Scientist: The target is a bacterial 4,5-dioxygenase: MDPSIVGWHAHVYYDPAATRDAAAALREGIAAGFPEAVLGRWHDVPVGPHTAAMYQVAFPPALFPGLVPWLALHRGALSILLHPETGRQRADHTRHALWMGPSLPLKAEILPE

The starting design is an 81-residue minibinder: QSRFPGHTLALEEKIAEIARRYIRREGARQGPRLGATPASLHRAVQAIVNQVYREDDENIGSVSVDEIFDAAEALFFEFKQ

Predicted structure:
Amino acid sequence: MDPSIVGWHAHVYYDPAATRDAAAALREGIAAGFPEAVLGRWHDVPVGPHTAAMYQVAFPPALFPGLVPWLALHRGALSILLHPETGRQRADHTRHALWMGPSLPLKAEILPE
Amino acid sequence: QSRFPGHTLALEEKIAEIARRYIRREGARQGPRLGATPASLHRAVQAIVNQVYREDDENIGSVSVDEIFDAAEALFFEFKQ
């Protein structure tokens, strides 16, 4: 029992030219069903380690059993990176990461270990 | 102590350094157009944030990308004036 998980991020990836409306519908569902989740801004241009457009959803561990299955069932064709917050940023985005749908390349090397 | 919740002073100073450098360079190229519309502002702040991730290897810690964005935007406004 290793690092404590203090929270989770889900990154919902989309293509601004093609799948942004699907990402918006998913985002509205998250807001309506899971008010404890914190919706980040739309990043239509890739930022940080992300190589595609995305928005972040931050949520506490207690929301995991409700939100994560809901995302699996409602995401359609969108890819989602799901990772814990353990203080180990690079590991959280690599070894600790869970992917729903096709995984995407990440620039994990820019993150602190 | 940093002015931005969740940030360390070292991270704030790094973002500020990158923002000042960006504004000096892009202000020379774009003049008053830099940050003049919402779209231009967003592109500028996004470029600053991207550079923070490229240069910072230890200070980001658990600070989320959106918190980095908020700090970069605030500092851009402060320095662009």

How does it sit?

Colleague: Every structure and outcome here is computed, and none is measured. The binder's helix 2 lays Q46, V49, N50 and Y53 along a target loop spanning V45 to G48. Helix 3 sets V65 against target V47 and gathers D66, F69 and D70 around target R41 and H43. The loop between these helices reaches target Q89 and P112. This design is our first baseline.

Scientist: What does N50V do in the first round?

Colleague: N50 rests on target V47 and hydrogen-bonds to the backbone of G48. The variant is a poorer predicted binder, with no reliable pose. Valine's side chain cannot make that bond, which probably explains the loss.

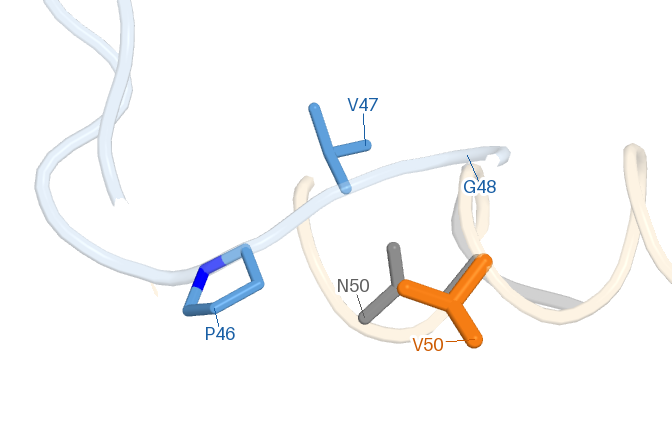
N50V beside target P46, V47 and G48, with the old side chain gray, the new one orange and target residues blue. In every panel, a dashed line is a polar contact in that particular model; the text follows the consensus of the predictions, so the two can differ.

Scientist: And E73Y, on helix 3?

Colleague: E73 only grazes target R41. Tyrosine is predicted to be very damaging, and the binder's placement becomes uncertain. A negative charge near the arginine may help, or the ring may not fit.

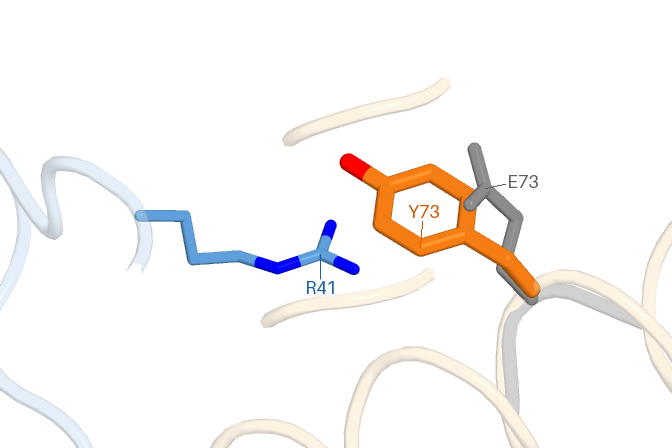
E73Y beside target R41.

Scientist: What about S64D, in the loop?

Colleague: S64 lightly brushes target H9 and Q56. This variant is a far better predicted binder and becomes the baseline. D64 settles against H9 and hydrogen-bonds to Q56, so aspartate seems to span a gap that serine is too short for.

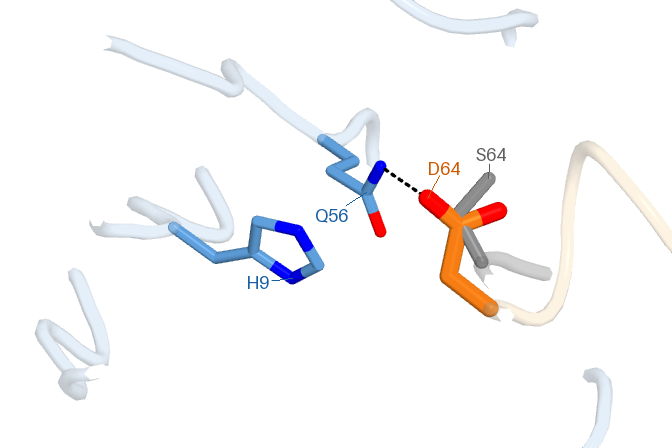
S64D with target H9 and Q56.

Scientist: How does S62Q compare?

Colleague: S62 makes glancing contact with target G87 and Q89. Glutamine gives a much poorer predicted binder. It only skims target Q89 and P112, and although helix 3 gains contacts, binder V49 and N50 lose theirs with the target loop. The longer side chain may tilt the binder.

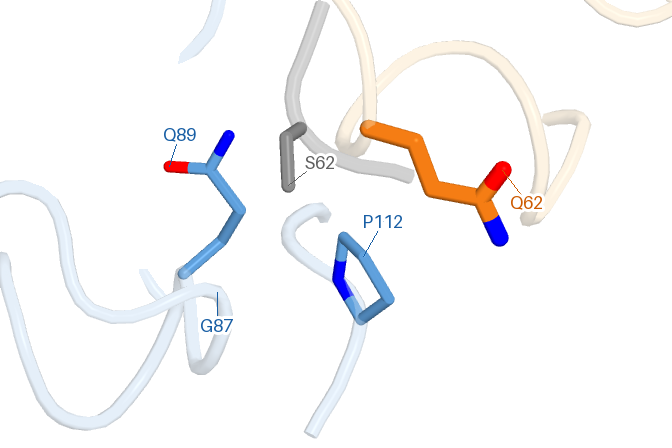
S62Q near target G87, Q89 and P112.

Scientist: What happens with V65P?

Colleague: V65, at the start of helix 3, leans on target V47. The mutation is predicted to be strongly damaging. Proline keeps that contact and others appear elsewhere, but binder V49 and N50 again let go. Its rigid ring may change how the two helices meet the target.

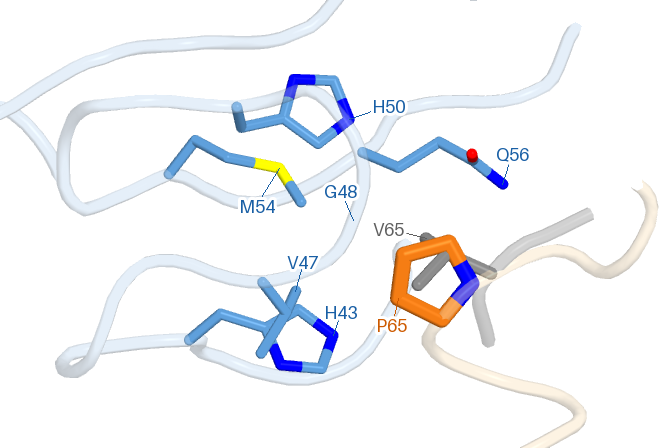
V65P among target residues including H43, V47 and Q56.

Scientist: And Q46K, on helix 2?

Colleague: Q46 lies against target V45 and V47 and hydrogen-bonds to the V45 backbone. Lysine makes a far poorer predicted binder, without a dependable pose. A long, charged side chain probably sits badly against those valines.

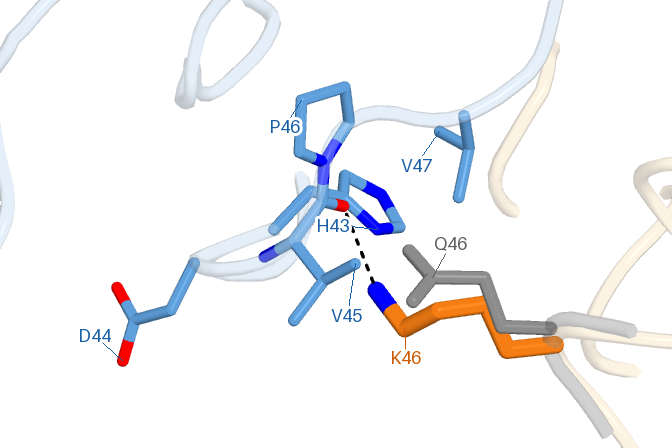
Q46K along the target loop from H43 to V47.

Scientist: What does D66S change?

Colleague: D66 touches target R41 and hydrogen-bonds to its backbone and to target H43. Serine is predicted to be highly damaging, and no clear binding mode emerges. It is probably too short to bridge both partners.

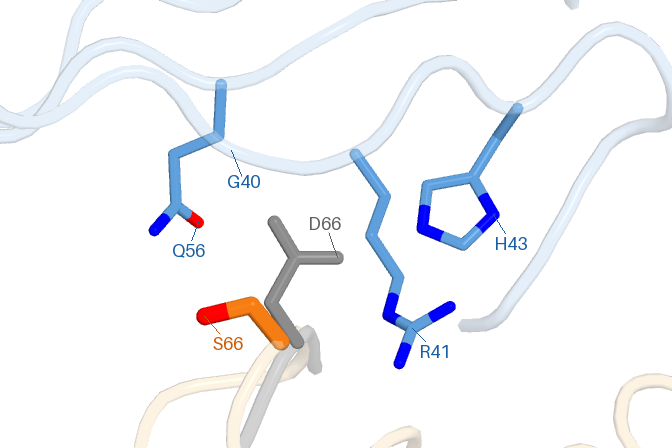
D66S with target G40, R41, H43 and Q56.

Scientist: Back in the loop, how does G61Q fare?

Colleague: The backbone of G61 hydrogen-bonds to target Q89. The variant is a much poorer predicted binder. The bond survives and glutamine adds packing against target I110 and P112, so the contacts don't explain it. Perhaps the loop needs a backbone shape that favors glycine.

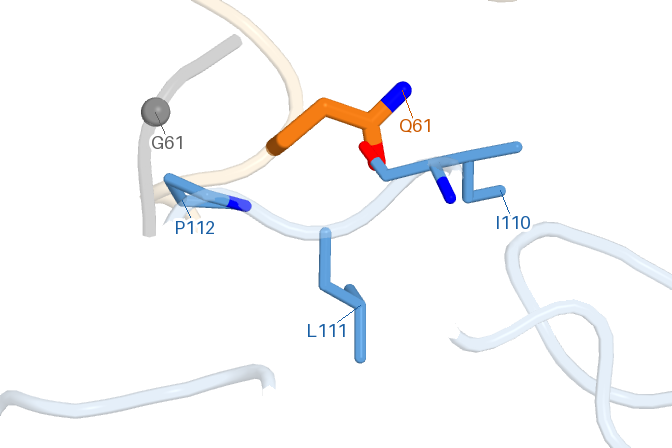
G61Q near target I110, L111 and P112.

Scientist: And Y53V?

Colleague: Y53, on helix 2, lies across target G48, I110 and L111. Valine is predicted to be severely damaging, leaving the pose in doubt. It presumably cannot cover the surface that the ring does.

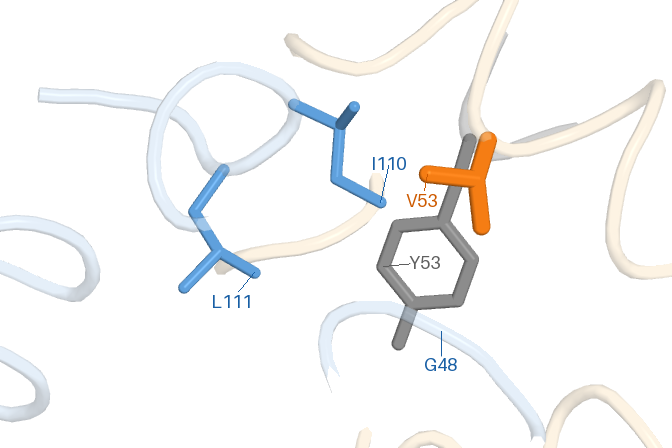
Y53V with target G48, I110 and L111.

Scientist: What about D70W?

Colleague: D70 forms a salt bridge from helix 3 to target R41. Tryptophan yields a far poorer predicted binder that cannot be placed reliably. This round alone cannot separate the lost charge from the added bulk.

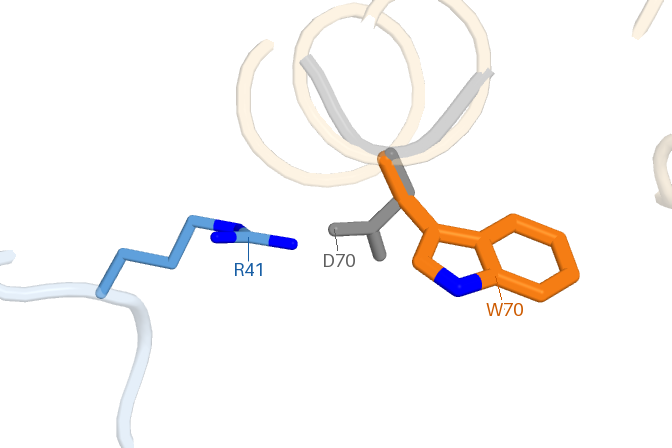
D70W beside target R41.

Scientist: And next door, F69N?

Colleague: F69 presses against target R41 and H43. Its replacement is predicted to be very damaging, with no convincing pose. A flat aromatic ring suits the faces of arginine and histidine, and small, polar asparagine likely offers too little surface.

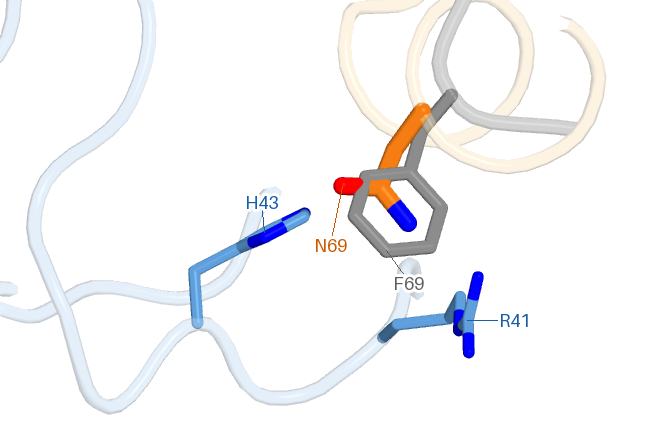
F69N with target R41 and H43.

Scientist: How does V63L do?

Colleague: V63, in the loop, hydrogen-bonds to target Q89 through its backbone. Leucine is predicted to be advantageous and joins S64D in the baseline. The bond stays, binder H42 and Q46 gain hydrogen bonds to target H43, and D64 packs against target Q56, though Y53 leaves target L111. The benefit looks indirect, perhaps through the loop's seating.

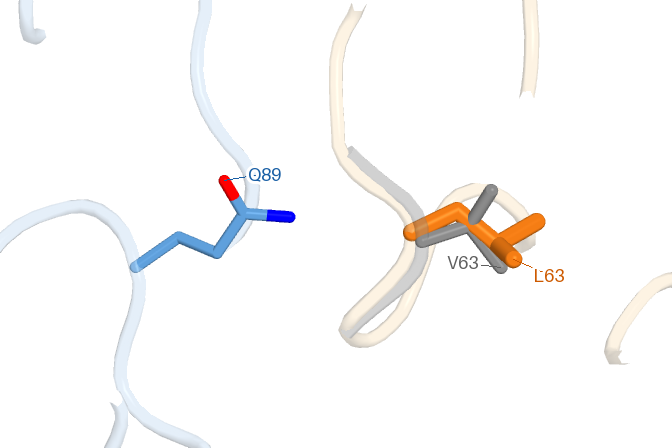
V63L beside target Q89.

Scientist: What does H42F do on that baseline?

Colleague: H42, on helix 2, now hydrogen-bonds to target H43. Phenylalanine makes a much poorer predicted binder. It merely brushes target W42, H43 and D44. Binder Q46 loses its bond to target H43, D64 its bond to target Q56, and N50 its packing with target V47. Histidine's polar ring probably helps align the interface.

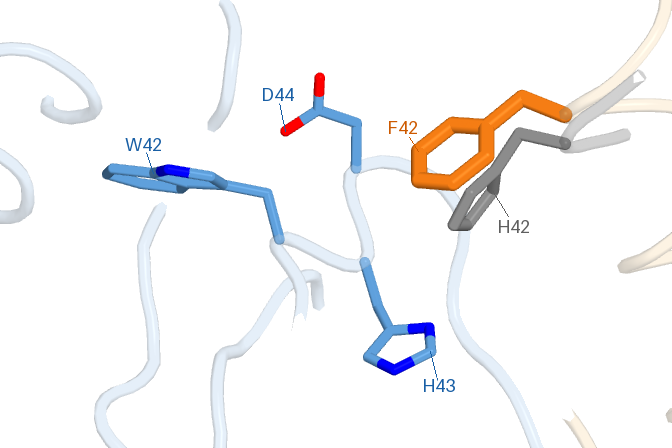
H42F near target W42, H43 and D44.

Scientist: And D57G?

Colleague: D57 sits in the loop without any consistent target contact. The variant is a better predicted binder, so G57 is carried forward. It scarcely touches target I110 and P112, but binder Y53 now reaches target P49. Added flexibility or the removed charge may let the loop settle.

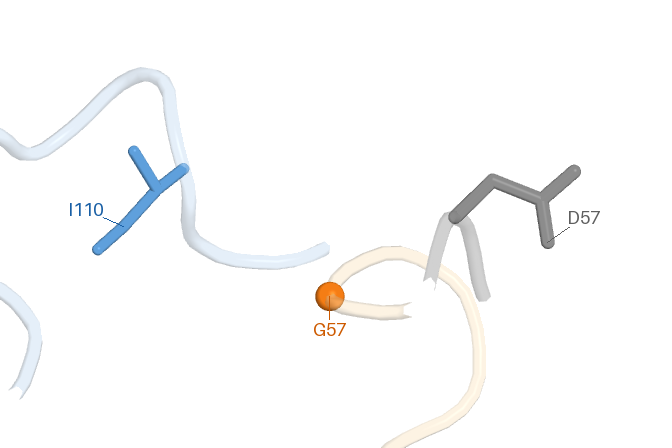
D57G near target I110.

Scientist: What about L63A?

Colleague: L63 holds the backbone bond to target Q89. Alanine is predicted to be damaging. That bond persists and binder Q46 gains one to the target P46 backbone, but H42 and Q46 lose theirs to target H43, and binder D64 approaches the like charge of target E85. With leucine ahead of both valine and alanine, a larger hydrophobic side chain may brace the loop.

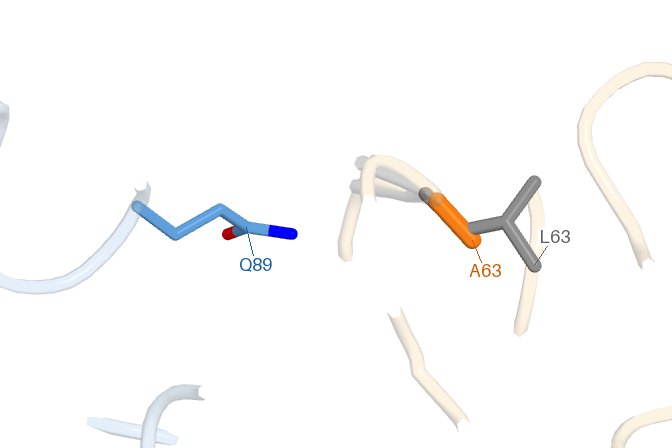
L63A beside target Q89.

Scientist: How does D70W behave on the current baseline?

Colleague: D70 still pairs with target R41. Once more, tryptophan gives a far poorer predicted binder. This time it can be placed, but it hardly touches R41, so the large ring apparently finds nothing useful to lie against.

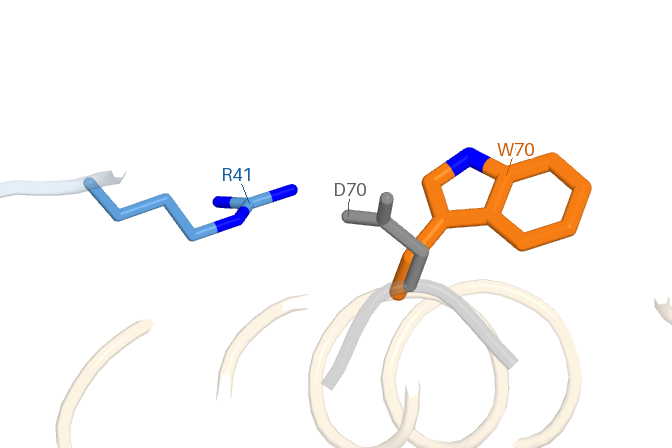
D70W with target R41.

Scientist: And Q46W?

Colleague: Q46 hydrogen-bonds to target H43 and the V45 backbone while resting on V45 and V47. Tryptophan is predicted to be strongly damaging, and no trustworthy pose results. There is probably no room for it against the target loop.

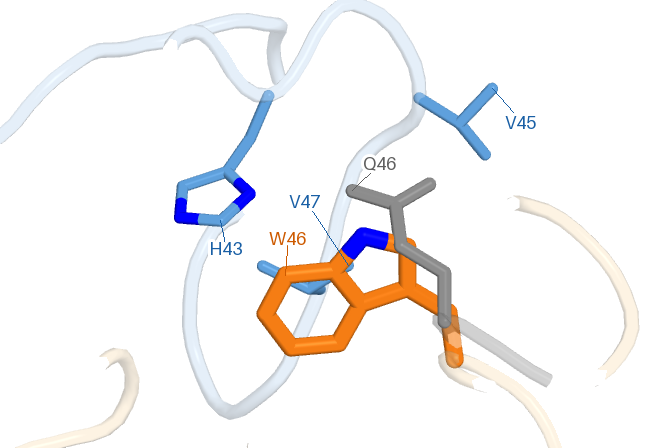
Q46W with target H43, V45 and V47.

Scientist: What about Q46A?

Colleague: It replaces the same glutamine, with the same bonds and packing. Alanine makes a better predicted binder and enters the baseline. It only grazes target V45 and V47, and binder V49 leaves V47, but H42 now packs against target H43. Given lysine and tryptophan, a small side chain may allow a closer fit that outweighs glutamine's hydrogen bonds.

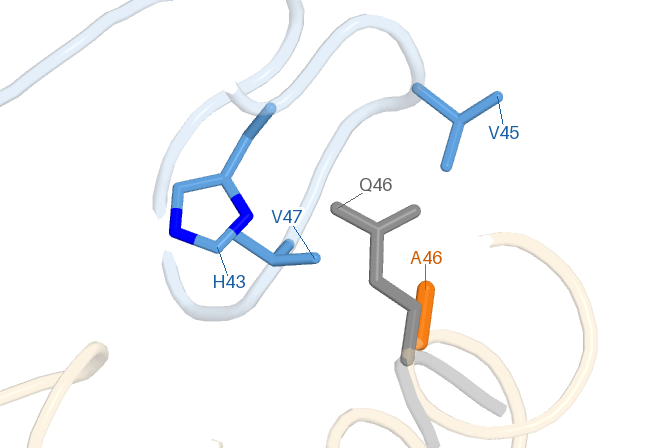
Q46A with target H43, V45 and V47.

Scientist: And D70K?

Colleague: This reverses the charge that pairs with target R41. It is predicted to be tolerated, with essentially no change, and the baseline keeps D70. Lysine makes little contact with R41, and binder D66 loses its hold on that residue too, so the contacts don't explain the tolerance. The salt bridge seems dispensable, suggesting that tryptophan's problem is its bulk or hydrophobicity.

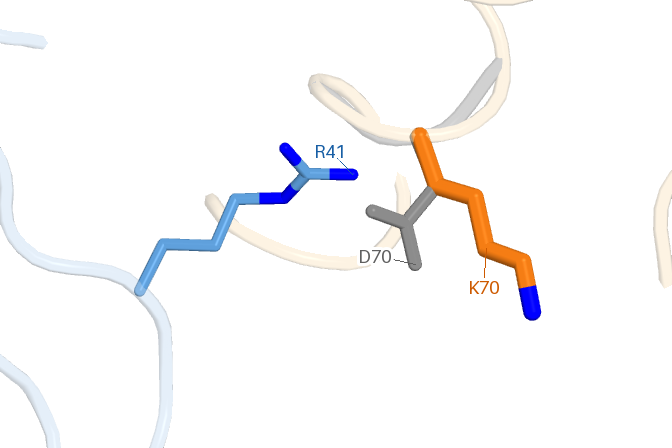
D70K beside target R41.

Scientist: Which design is best overall?

Colleague: The one carrying Q46A+D57G+V63L+S64D, a far better predicted binder than the start, with a confidently modelled interface: QSRFPGHTLALEEKIAEIARRYIRREGARQGPRLGATPASLHRAVAAIVNQVYREDGENIGSLDVDEIFDAAEALFFEFKQ

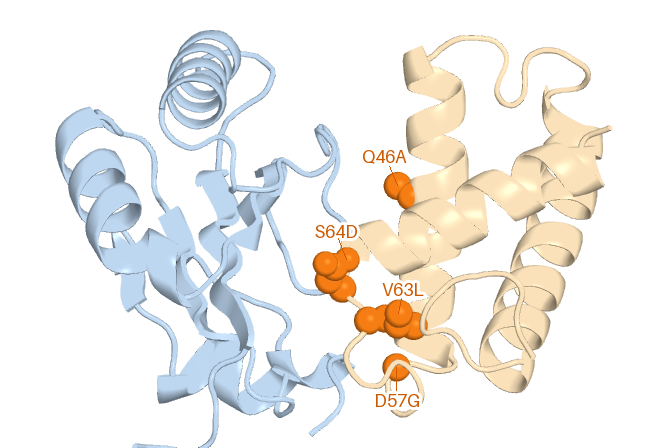
The final complex, with the target pale blue, the binder pale orange and side chains that differ from the start as orange spheres.

Scientist: So what does this target want from a binder?

Colleague: On helix 2, the predictions favor hydrogen bonding from H42 to target W42 and H43, and from N50 to the backbone of target P46 and G48. They also favor a small residue at 46 and the Y53 ring over target G48, P49 and I110.

In the binder's loop, they favor glycine at 57 and 61, serine over glutamine at 62, and leucine at 63. There the backbone bonds to target Q89, I60 rests on target P112, and aspartate at 64 reaches target H9 and Q56.

On helix 3, they favor V65 against target V47, the carboxylate of D66 and ring of F69 at target R41 and H43, and E73, which ends up salt-bridged to R41. The charge at 70 appears to matter less. They disfavor tryptophan at 46 or 70, lysine at 46, proline at 65 and tyrosine at 73, along with nonpolar replacements at 42 and 50 and smaller side chains at 53, 66 and 69.